# Designing a nanobody against a DUF4440 domain-containing protein

Target, a DUF4440 domain-containing protein: MRLIEEILKEYYQSWNDGFKTKDDSKIRSFMSSSFTGYWAFSDIEKPEVYDYHYDIINVLNQYDGNTIKEFNVISKIERKEGKNFLIIGTETSKITGAIHSAKCMYVWRLENDKWKLVREYIEMEN

Starting nanobody, numbered sequentially along the chain: EVQLVESGGGLVKPGGSLRLSCAASGFTFSSFFLAWFRQAPGKEREFVSAIAPTGRPYYADSVKGRFTISRDNAKNSLYLQMNSLRAEDTAVYYCAASFGLFGLRISESLVRYWGQGTLVTVSS

Predicted complex (target, then binder):
């Protein structure tokens, strides 16, 4: 069984590779078929909601290949005897020379011996 | 202070052209998605066009082939070239900035900063 920290690192590498290749297949390999995502900023009243079928290739095409995302864990809560993690952290993104940050909450769970991202909440800070 | 200031609106006859400009300040323009929305009298504000940080454009079906969005990151400016104008293009046009888009358009819920608007009237 692989450590969740290793999975998080590979997940972020899959996004960083995707910004260069414009291929979403590795990113999707981490996602549960039950995935639900939320995207917001701090003073929004209603976050944008999306599911497993959202157009990741379109997202990748919006940014150039020098785009880099990094994630720093703030809190990691183990649940279901190590088969589920609730993770809170800060994502930093370098986009065309500017740095943006977001607070993120992730739910990862073990599905058929593979770690899958089930839920994300991403709130842009600026 | 963040500002988006539209200009270039006015009165034009059907079939005519206008070029809208939006001058931006107070944020890192080059890293944002920029967009134009419009609101006709008595109607909800609707998406017109967006442009990604990469320069990739997106258009509402009603304006494809007639409108061209562009950005100049060196001048912190967004533009909308509107050709073959029709009476139904009459609206207040708003400049907008967003952290991203989902699908082929920007939802208003994703807009971080709004301009005050510029009026375009297409009338005989």
């Amino acid at each position: 069984m692989r450590l969740i920290e290793e999975i998080l690192k590979e997940y972020y590498q899959s996004w960083n590779d995707g910004f260069k290749t414009k291929d979403d297949s590795k990113i999707r390999s981490f996602m549960s078929s039950s995935f639900t995502g939320y995207w917001a900023f701090s003073d929004i009243e209603k976050p944008e909601v999306y599911d497993y079928h959202y157009d990741i290739i379109n997202v990748l095409n919006q940014y150039d290949g020098n785009t880099i995302k990094e994630f720093n864990v703030i809190s990691k809560i183990e649940r279901k005897e190590g088969k589920n993690f609730l993770i809170i952290g800060t994502e930093t993104s370098k986009i065309t020379g500017a740095i943006h940050s977001a607070k993120c909450m992730y739910v990862w769970r073990l599905e058929n011996d593979k770690w899958k991202l089930v839920r994300e909440y991403i709130e842009m800070e600026n | 202070e963040v500002q988006l200031v539209e200009s270039g609106g006015g009165l034009v006859k059907p079939g005519g052209s206008l070029r809208l400009s939006c001058a931006a300040s107070g944020f890192t323009f080059s890293s944002f998605f920029l967009a134009w929305f419009r609101q006709a009298p008595g109607k909800e504000r609707e998406f017109v066009s967006a442009i990604a940080p990469t320069g990739r454009p997106y258009y509402a079906d009603s304006v494809k082939g007639r409108f061209t969005i562009s950005r100049d990151n060196a001048k912190n400016s967004l533009y909308l070239q509107m050709n073959s104008l029709r009476a139904e293009d009459t609206a207040v046009y708003y400049c907008a900035a967003s952290f991203g888009l989902f699908g082929l358009r920007i939802s208003e819920s994703l807009v971080r900063y709004w301009g005050q608007g510029t009026l375009v009237t297409v009338s005989s």

All structures and outcomes here are computed predictions, not measurements.

## Isoleucine in place of Thr54 and Phe102, threonine in place of Ser107, histidine in place of Arg112

Q: Binder Thr54 contacts target Gln62, Tyr63 and Asp64, and Phe102 meets target Trp39, Glu48, Tyr50 and Tyr54. Ser107 grazes target Glu48, while Arg112 rests on target Phe41. How does this variant fare?

A: Predicted binding is reduced, with no reliable pose to explain why. The parent sequence, meaning the best design so far, stays unchanged unless a variant improves on it.

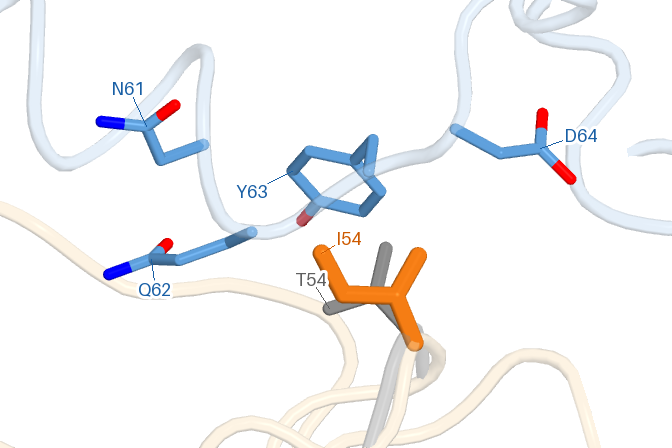
Isoleucine (orange) in place of Thr54 (gray), beside target Gln62, Tyr63 and Asp64 (blue). These views use one predicted model apiece and draw its polar contacts as dashes; a bond that most other predictions lack is treated as absent in the text.

## Tyrosine in place of Phe32 and Phe33, leucine in place of Pro53, lysine in place of Arg56

Q: Binder Phe32 touches target His100, Phe33 meets target Gln62 and Tyr63, Pro53 brushes that pair, and Arg56 contacts target Asn61. Are these mostly conservative mutations tolerated?

A: They reduce predicted binding. The nanobody's placement is uncertain, and no single mutation can be blamed.

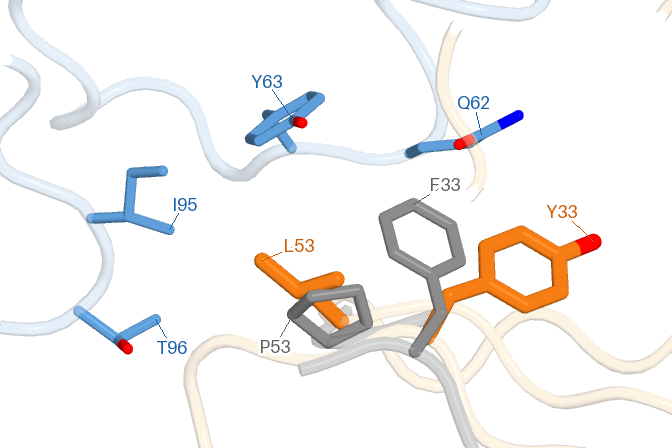
Leucine in place of Pro53 and tyrosine in place of Phe33, near target Gln62 and Tyr63.

## Glutamine in place of Leu104

Q: Leu104, in the binder's CDR3 loop, has no lasting target contact. Does its identity matter?

A: Predicted binding improves, and this becomes the parent sequence. Gln104 only grazes target Asp55 and Asn58, but an amide may suit these polar surroundings better than leucine.

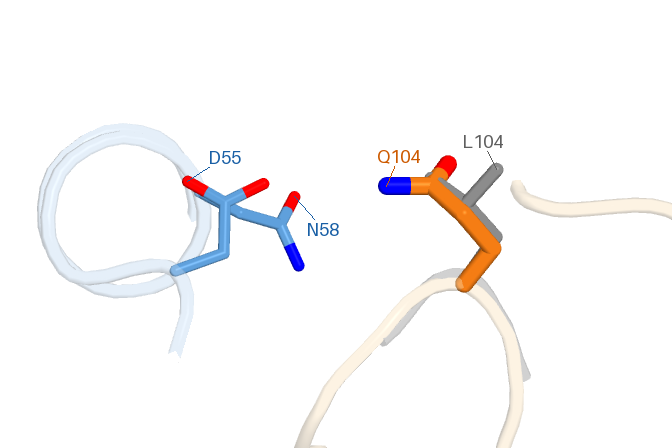
Glutamine in place of Leu104, near target Asp55 and Asn58.

## Glutamine in place of Tyr58, histidine in place of Phe99, leucine in place of Ser107

Q: Binder Tyr58 and Ser107 hydrogen-bond to target Asn58 and Glu48, respectively. Phe99 covers a target patch including Trp39, Phe41 and Met124. What follows?

A: Predicted binding is reduced. No dependable pose emerges, though histidine may be too polar for that patch, and leucine lacks serine's hydroxyl.

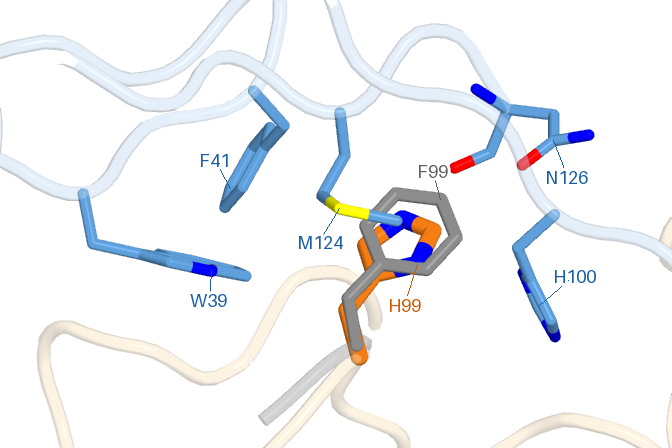
Histidine in place of Phe99, near target Trp39, Phe41 and Met124.

## Arginine in place of Ser31, lysine in place of Leu101, tyrosine in place of Phe102

Q: Binder Ser31 hydrogen-bonds to target His100, Leu101 lies against target Gln62, and Phe102 contacts target Trp39, Glu48 and Tyr50. Do longer, polar side chains help?

A: Predicted binding is greatly reduced. The geometry is unresolved, so crowding or buried charge is only a guess.

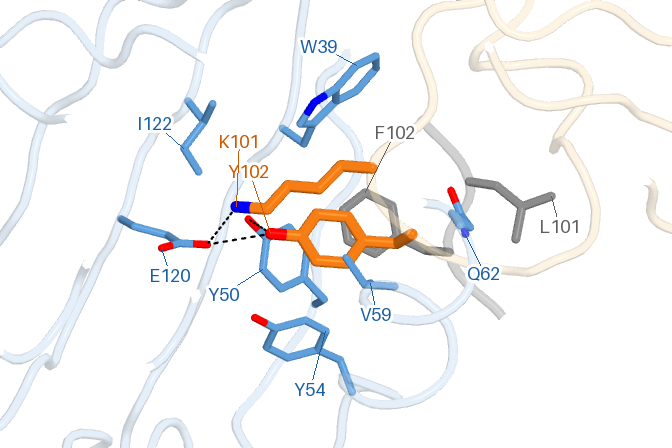
Tyrosine in place of Phe102 and lysine in place of Leu101, near target Trp39 and Gln62.

## Arginine in place of Gly103

Q: The backbone of binder Gly103 hydrogen-bonds to target Asn58. What does adding a side chain do?

A: It reduces predicted binding and leaves the pose uncertain. With its present neighbours, CDR3 may not accommodate arginine.

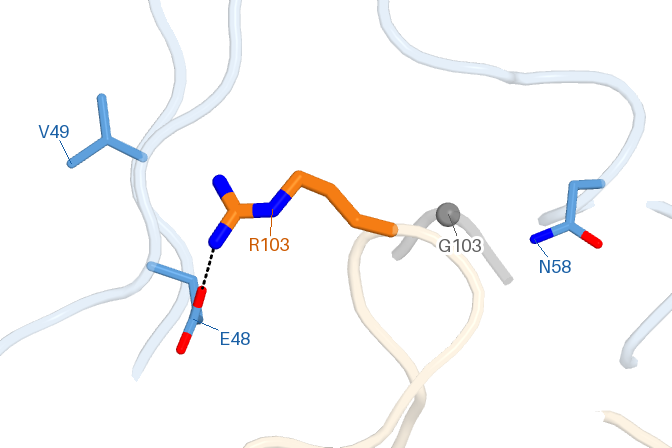
Arginine in place of Gly103, near target Glu48, Val49 and Asn58.

## Histidine in place of Ala52, leucine in place of Phe102 and Arg112

Q: Binder Ala52 touches target Gln62, Phe102 meets target Trp39, Glu48 and Tyr50, and Arg112 forms a salt bridge with target Asp43. What happens?

A: Predicted binding is sharply reduced, without a trustworthy pose. Leucine cannot form that salt bridge, which may contribute.

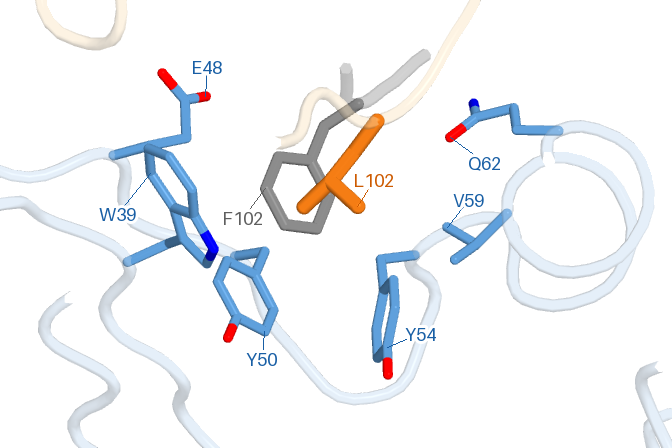
Leucine in place of Phe102, overlaid on the parent's pose near target Trp39, Glu48 and Tyr50.

## Isoleucine in place of Phe33, valine in place of Pro53, threonine in place of Tyr58

Q: Binder Phe33 contacts target Gln62 and Tyr63, Pro53 touches target Ile95, and Tyr58 hydrogen-bonds to target Asn58. Can branched side chains replace these rings?

A: Predicted binding is improved, and all three carry forward. Ile33 touches target Gln62, while Thr58 loses steady contact. Val53 meets target Tyr63 and Ile95 and makes a backbone hydrogen bond with Gln62, possibly outweighing that loss.

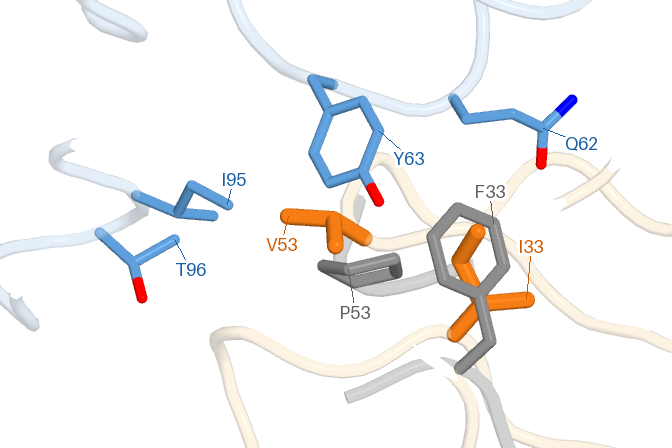
Valine in place of Pro53 and isoleucine in place of Phe33, near target Gln62, Tyr63 and Ile95.

## Tryptophan in place of Thr54

Q: In CDR2, Thr54 hydrogen-bonds to the target backbone at Asn61 and Gln62 and touches Tyr63 and Asp64. Would a large ring serve better?

A: Predicted binding is reduced. Trp54 retains only target Asp64, suggesting that this site prefers a small hydrogen-bonding residue.

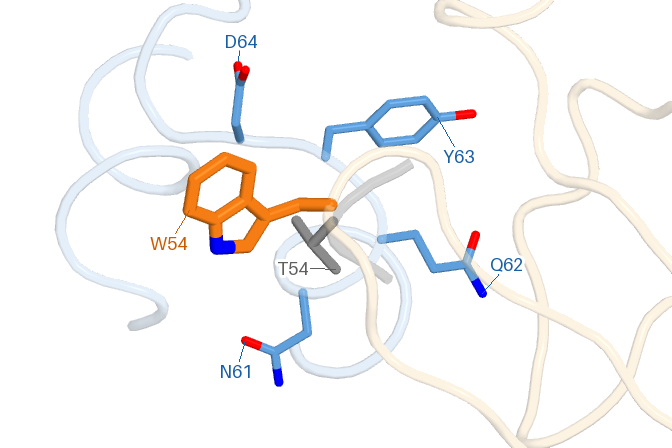
Tryptophan in place of Thr54, near target Asn61 through Asp64.

## Proline in place of Val53, leucine in place of Phe99, arginine in place of Gly103, phenylalanine in place of Val111

Q: Binder Val53 and Gly103 make backbone hydrogen bonds to target Gln62 and Asn58, respectively. Phe99 covers the target's Trp39 patch, and Val111 grazes target Phe41. How does the combination fare?

A: It improves predicted binding and becomes the parent sequence. Arg103 forms a salt bridge with target Glu48 and lies against Trp39, Tyr50, Tyr54 and Val59. Pro53 touches target Tyr63, Leu99 keeps target His100 and Met124, and Phe111 remains peripheral.

An acid among aromatic rings suits arginine's flat, positive tip. Since arginine alone reduced predicted binding earlier, its fit probably depends on the surrounding binder residues.

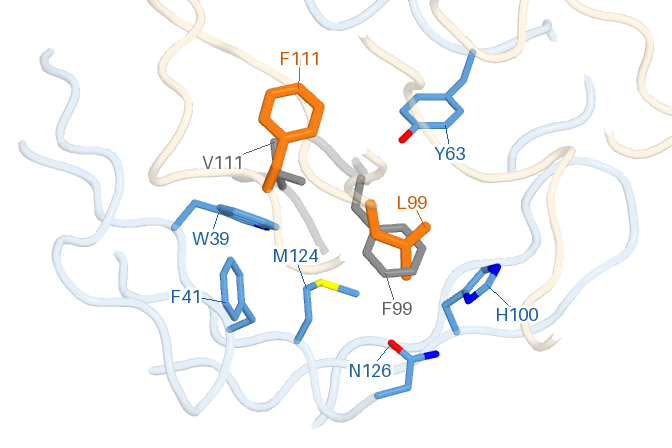
Leucine in place of Phe99 and phenylalanine in place of Val111, near target Phe41, His100 and Met124.

## Tyrosine in place of Phe32 and Thr58, proline in place of Ile33

Q: Binder Phe32 now only brushes target His100, Ile33 grazes target Gln62 and Tyr63, and Thr58 lacks a steady partner. Do these positions matter?

A: Predicted binding improves, so all three mutations stay. Tyr32 rests on target His100, Pro33 makes no lasting contact, and Tyr58 hydrogen-bonds to target Asn58 and Gln62. Tyrosine's reach plausibly helps, although no mutation is isolated.

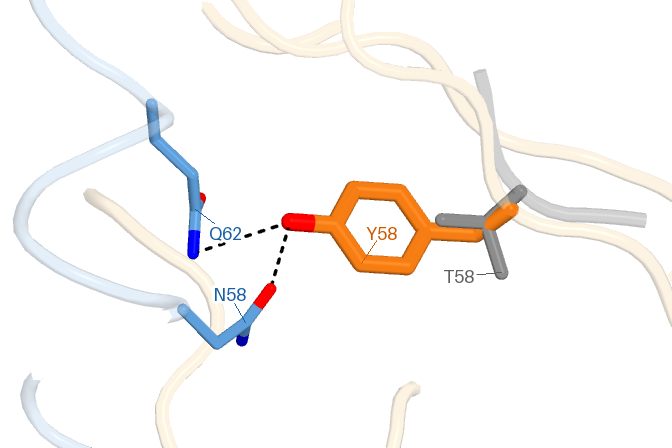
Tyrosine in place of Thr58, near target Asn58 and Gln62.

## Serine in place of Thr28

Q: In CDR1, Thr28 sits against target Ala98. What does removing a methyl group do?

A: Predicted binding is essentially unchanged, and the parent sequence keeps threonine. Ser28 merely skims target Ala98, suggesting that this contact contributes little.

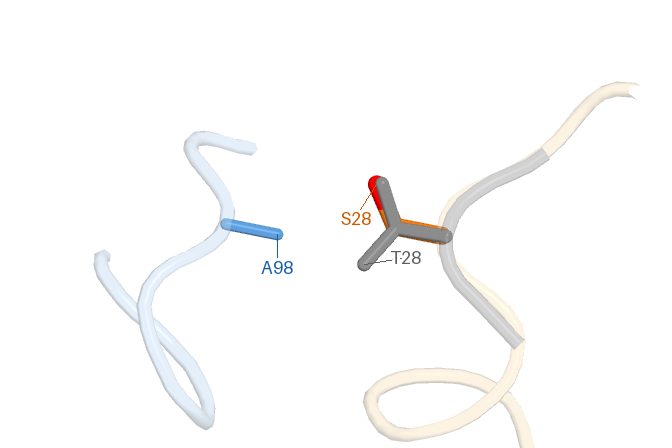
Serine in place of Thr28, near target Ala98.

## Alanine in place of Thr28, threonine in place of Arg56, glycine in place of Arg103, leucine in place of Gln104

Q: Binder Thr28 touches target Ala98, Arg56 hydrogen-bonds to target Asn58, and Arg103 and Gln104 both engage target Glu48, Tyr50 and Tyr54. What results?

A: Predicted binding is greatly reduced. All four replacements make only glancing contact, and losing the salt bridge and aromatic packing is a likely cause.

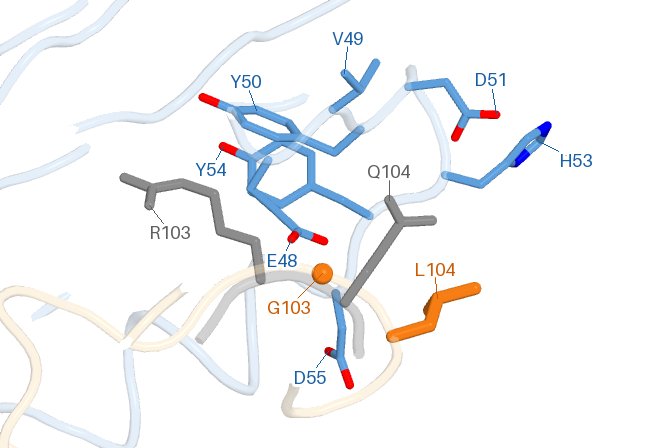
Glycine in place of Arg103 and leucine in place of Gln104, near target Glu48, Tyr50 and Tyr54.

## Proline in place of Tyr32, lysine in place of Arg103, isoleucine in place of Leu110

Q: Binder Tyr32 contacts target His100, while Arg103 and Leu110 both meet target Trp39 and Glu48. How does this charge-preserving variant do?

A: It strongly reduces predicted binding. Ile110 keeps its contacts, but Lys103 loses the salt bridge and target Trp39. Pro32 disengages, and neighbouring Ser31 loses its hydrogen bond to target His100. Either loop could be responsible.

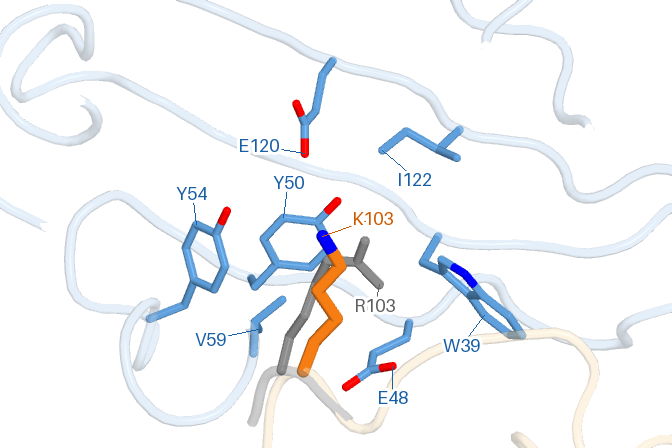
Lysine in place of Arg103, near target Trp39, Glu48 and Tyr50.

## Threonine in place of Arg56, arginine in place of Leu99, phenylalanine in place of Leu101, glycine in place of Arg103

Q: Binder Arg56 and Arg103 engage target Asn58 and Glu48, respectively. Leu99 covers the target's Trp39 patch, and Leu101 touches target Val59, Gln62 and Tyr63. Can arginine move within CDR3?

A: Here predicted binding is greatly reduced. Arg99 hydrogen-bonds to the backbone of target Glu125 but leaves the hydrophobic patch, and Phe101 trades target Val59 for Ile95. Thr56 and Gly103 hardly engage, so the losses probably outweigh the gains.

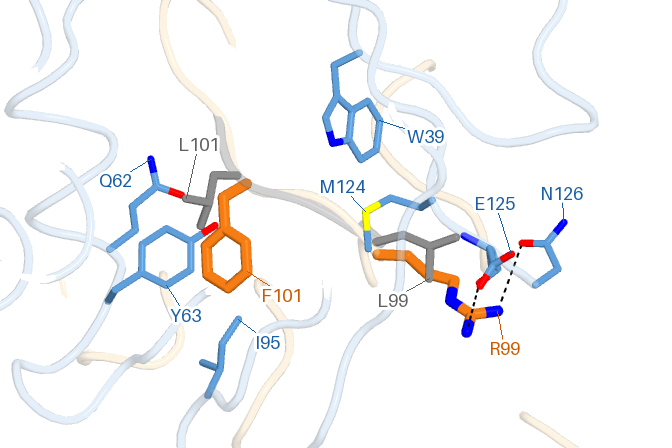
Arginine in place of Leu99 and phenylalanine in place of Leu101, near target Tyr63, Ile95 and Glu125.

## Threonine in place of Pro53, asparagine in place of Leu101, aspartate in place of Arg103, valine in place of Gln104

Q: Binder Pro53 and Leu101 contact target Tyr63, while Arg103 and Gln104 engage target Glu48, Tyr50 and Tyr54. What is the effect?

A: Predicted binding is sharply reduced. Thr53 hydrogen-bonds to the backbone of target Gln62, but Thr54 loses its bonds there, and Asn101 keeps only target Val59. Asp103 and Val104 scarcely make contact, perhaps partly because target Glu48 repels aspartate.

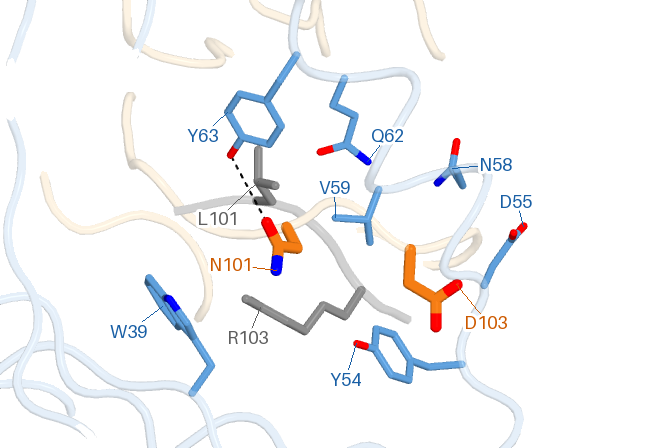
Aspartate in place of Arg103 and asparagine in place of Leu101, near target Asp55, Asn58 and Val59.

## Phenylalanine in place of Gly100

Q: Binder Gly100 lightly touches target Trp39 and Tyr63. Would another aromatic ring help?

A: This single mutation greatly reduces predicted binding. Phe100 reaches target Trp39 and Met124, but binder Leu99 loses that tryptophan and Arg103 loses its salt bridge. The ring apparently displaces more valuable contacts.

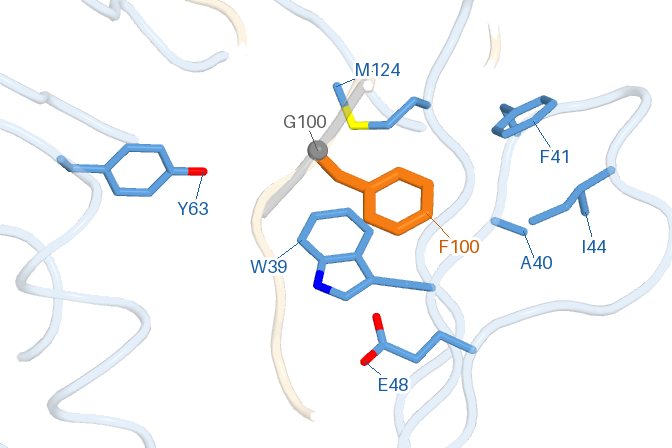
Phenylalanine in place of Gly100, near target Trp39, Glu48 and Met124.

## Threonine in place of Ser107 and Ser109

Q: Binder Ser107 has no steady partner, and Ser109 brushes target Phe41, Ile44 and Lys46. Do two added methyl groups register?

A: Predicted binding is improved, and both are kept. Neither threonine gains contacts that explain this. The effect may be indirect, since binder Gln104 gains hydrogen bonds to target Glu48 and the Val49 backbone, while two backbone bonds from CDR3 to Glu48 disappear.

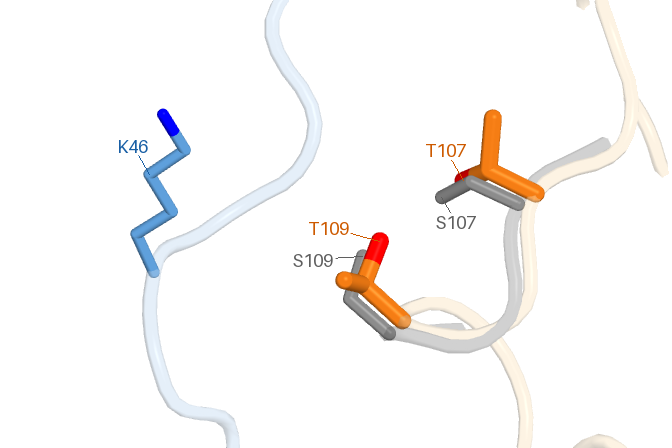
Threonine in place of Ser107 and Ser109, with target Lys46.

## The resulting design

That last variant is the best overall, with a confidently modelled interface and predicted binding far above the start. It carries the new residues Tyr32, Pro33, Leu99, Arg103, Gln104, Thr107, Thr109 and Phe111.

Final sequence: EVQLVESGGGLVKPGGSLRLSCAASGFTFSSYPLAWFRQAPGKEREFVSAIAPTGRPYYADSVKGRFTISRDNAKNSLYLQMNSLRAEDTAVYYCAASLGLFRQRITETLFRYWGQGTLVTVSS

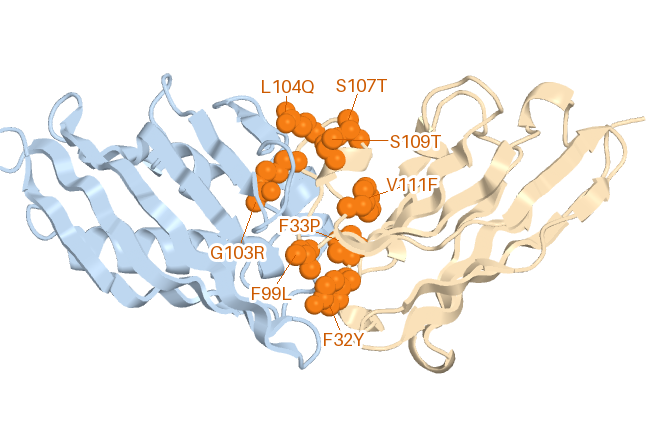
The final complex, with the target pale blue, the binder pale orange and side chains that differ from the start as orange spheres.

## What this target wants from a binder

In this CDR3 setting, the predictions favor arginine at 103, paired with target Glu48 among aromatic rings, and a hydrogen-bonding glutamine at 104. Binder leucines at 99, 101 and 110 cover hydrophobic surface around target Trp39 and Tyr63, while binder Arg112 pairs with target Asp43.

In CDR2, they favor a small Thr54 and the longer Arg56 and Tyr58, which together hydrogen-bond to target Asn58, Asn61 and Gln62. In CDR1, Ser31 and aromatic Tyr32 hold target His100, and position 28 tolerates serine.

Single mutations argue against bulky rings at binder positions 54 and 100. Combined mutations suggest, less certainly, avoiding polar residues at 99 and 101, proline at 32, and replacement of Phe102 or an established Arg103, even by similar side chains.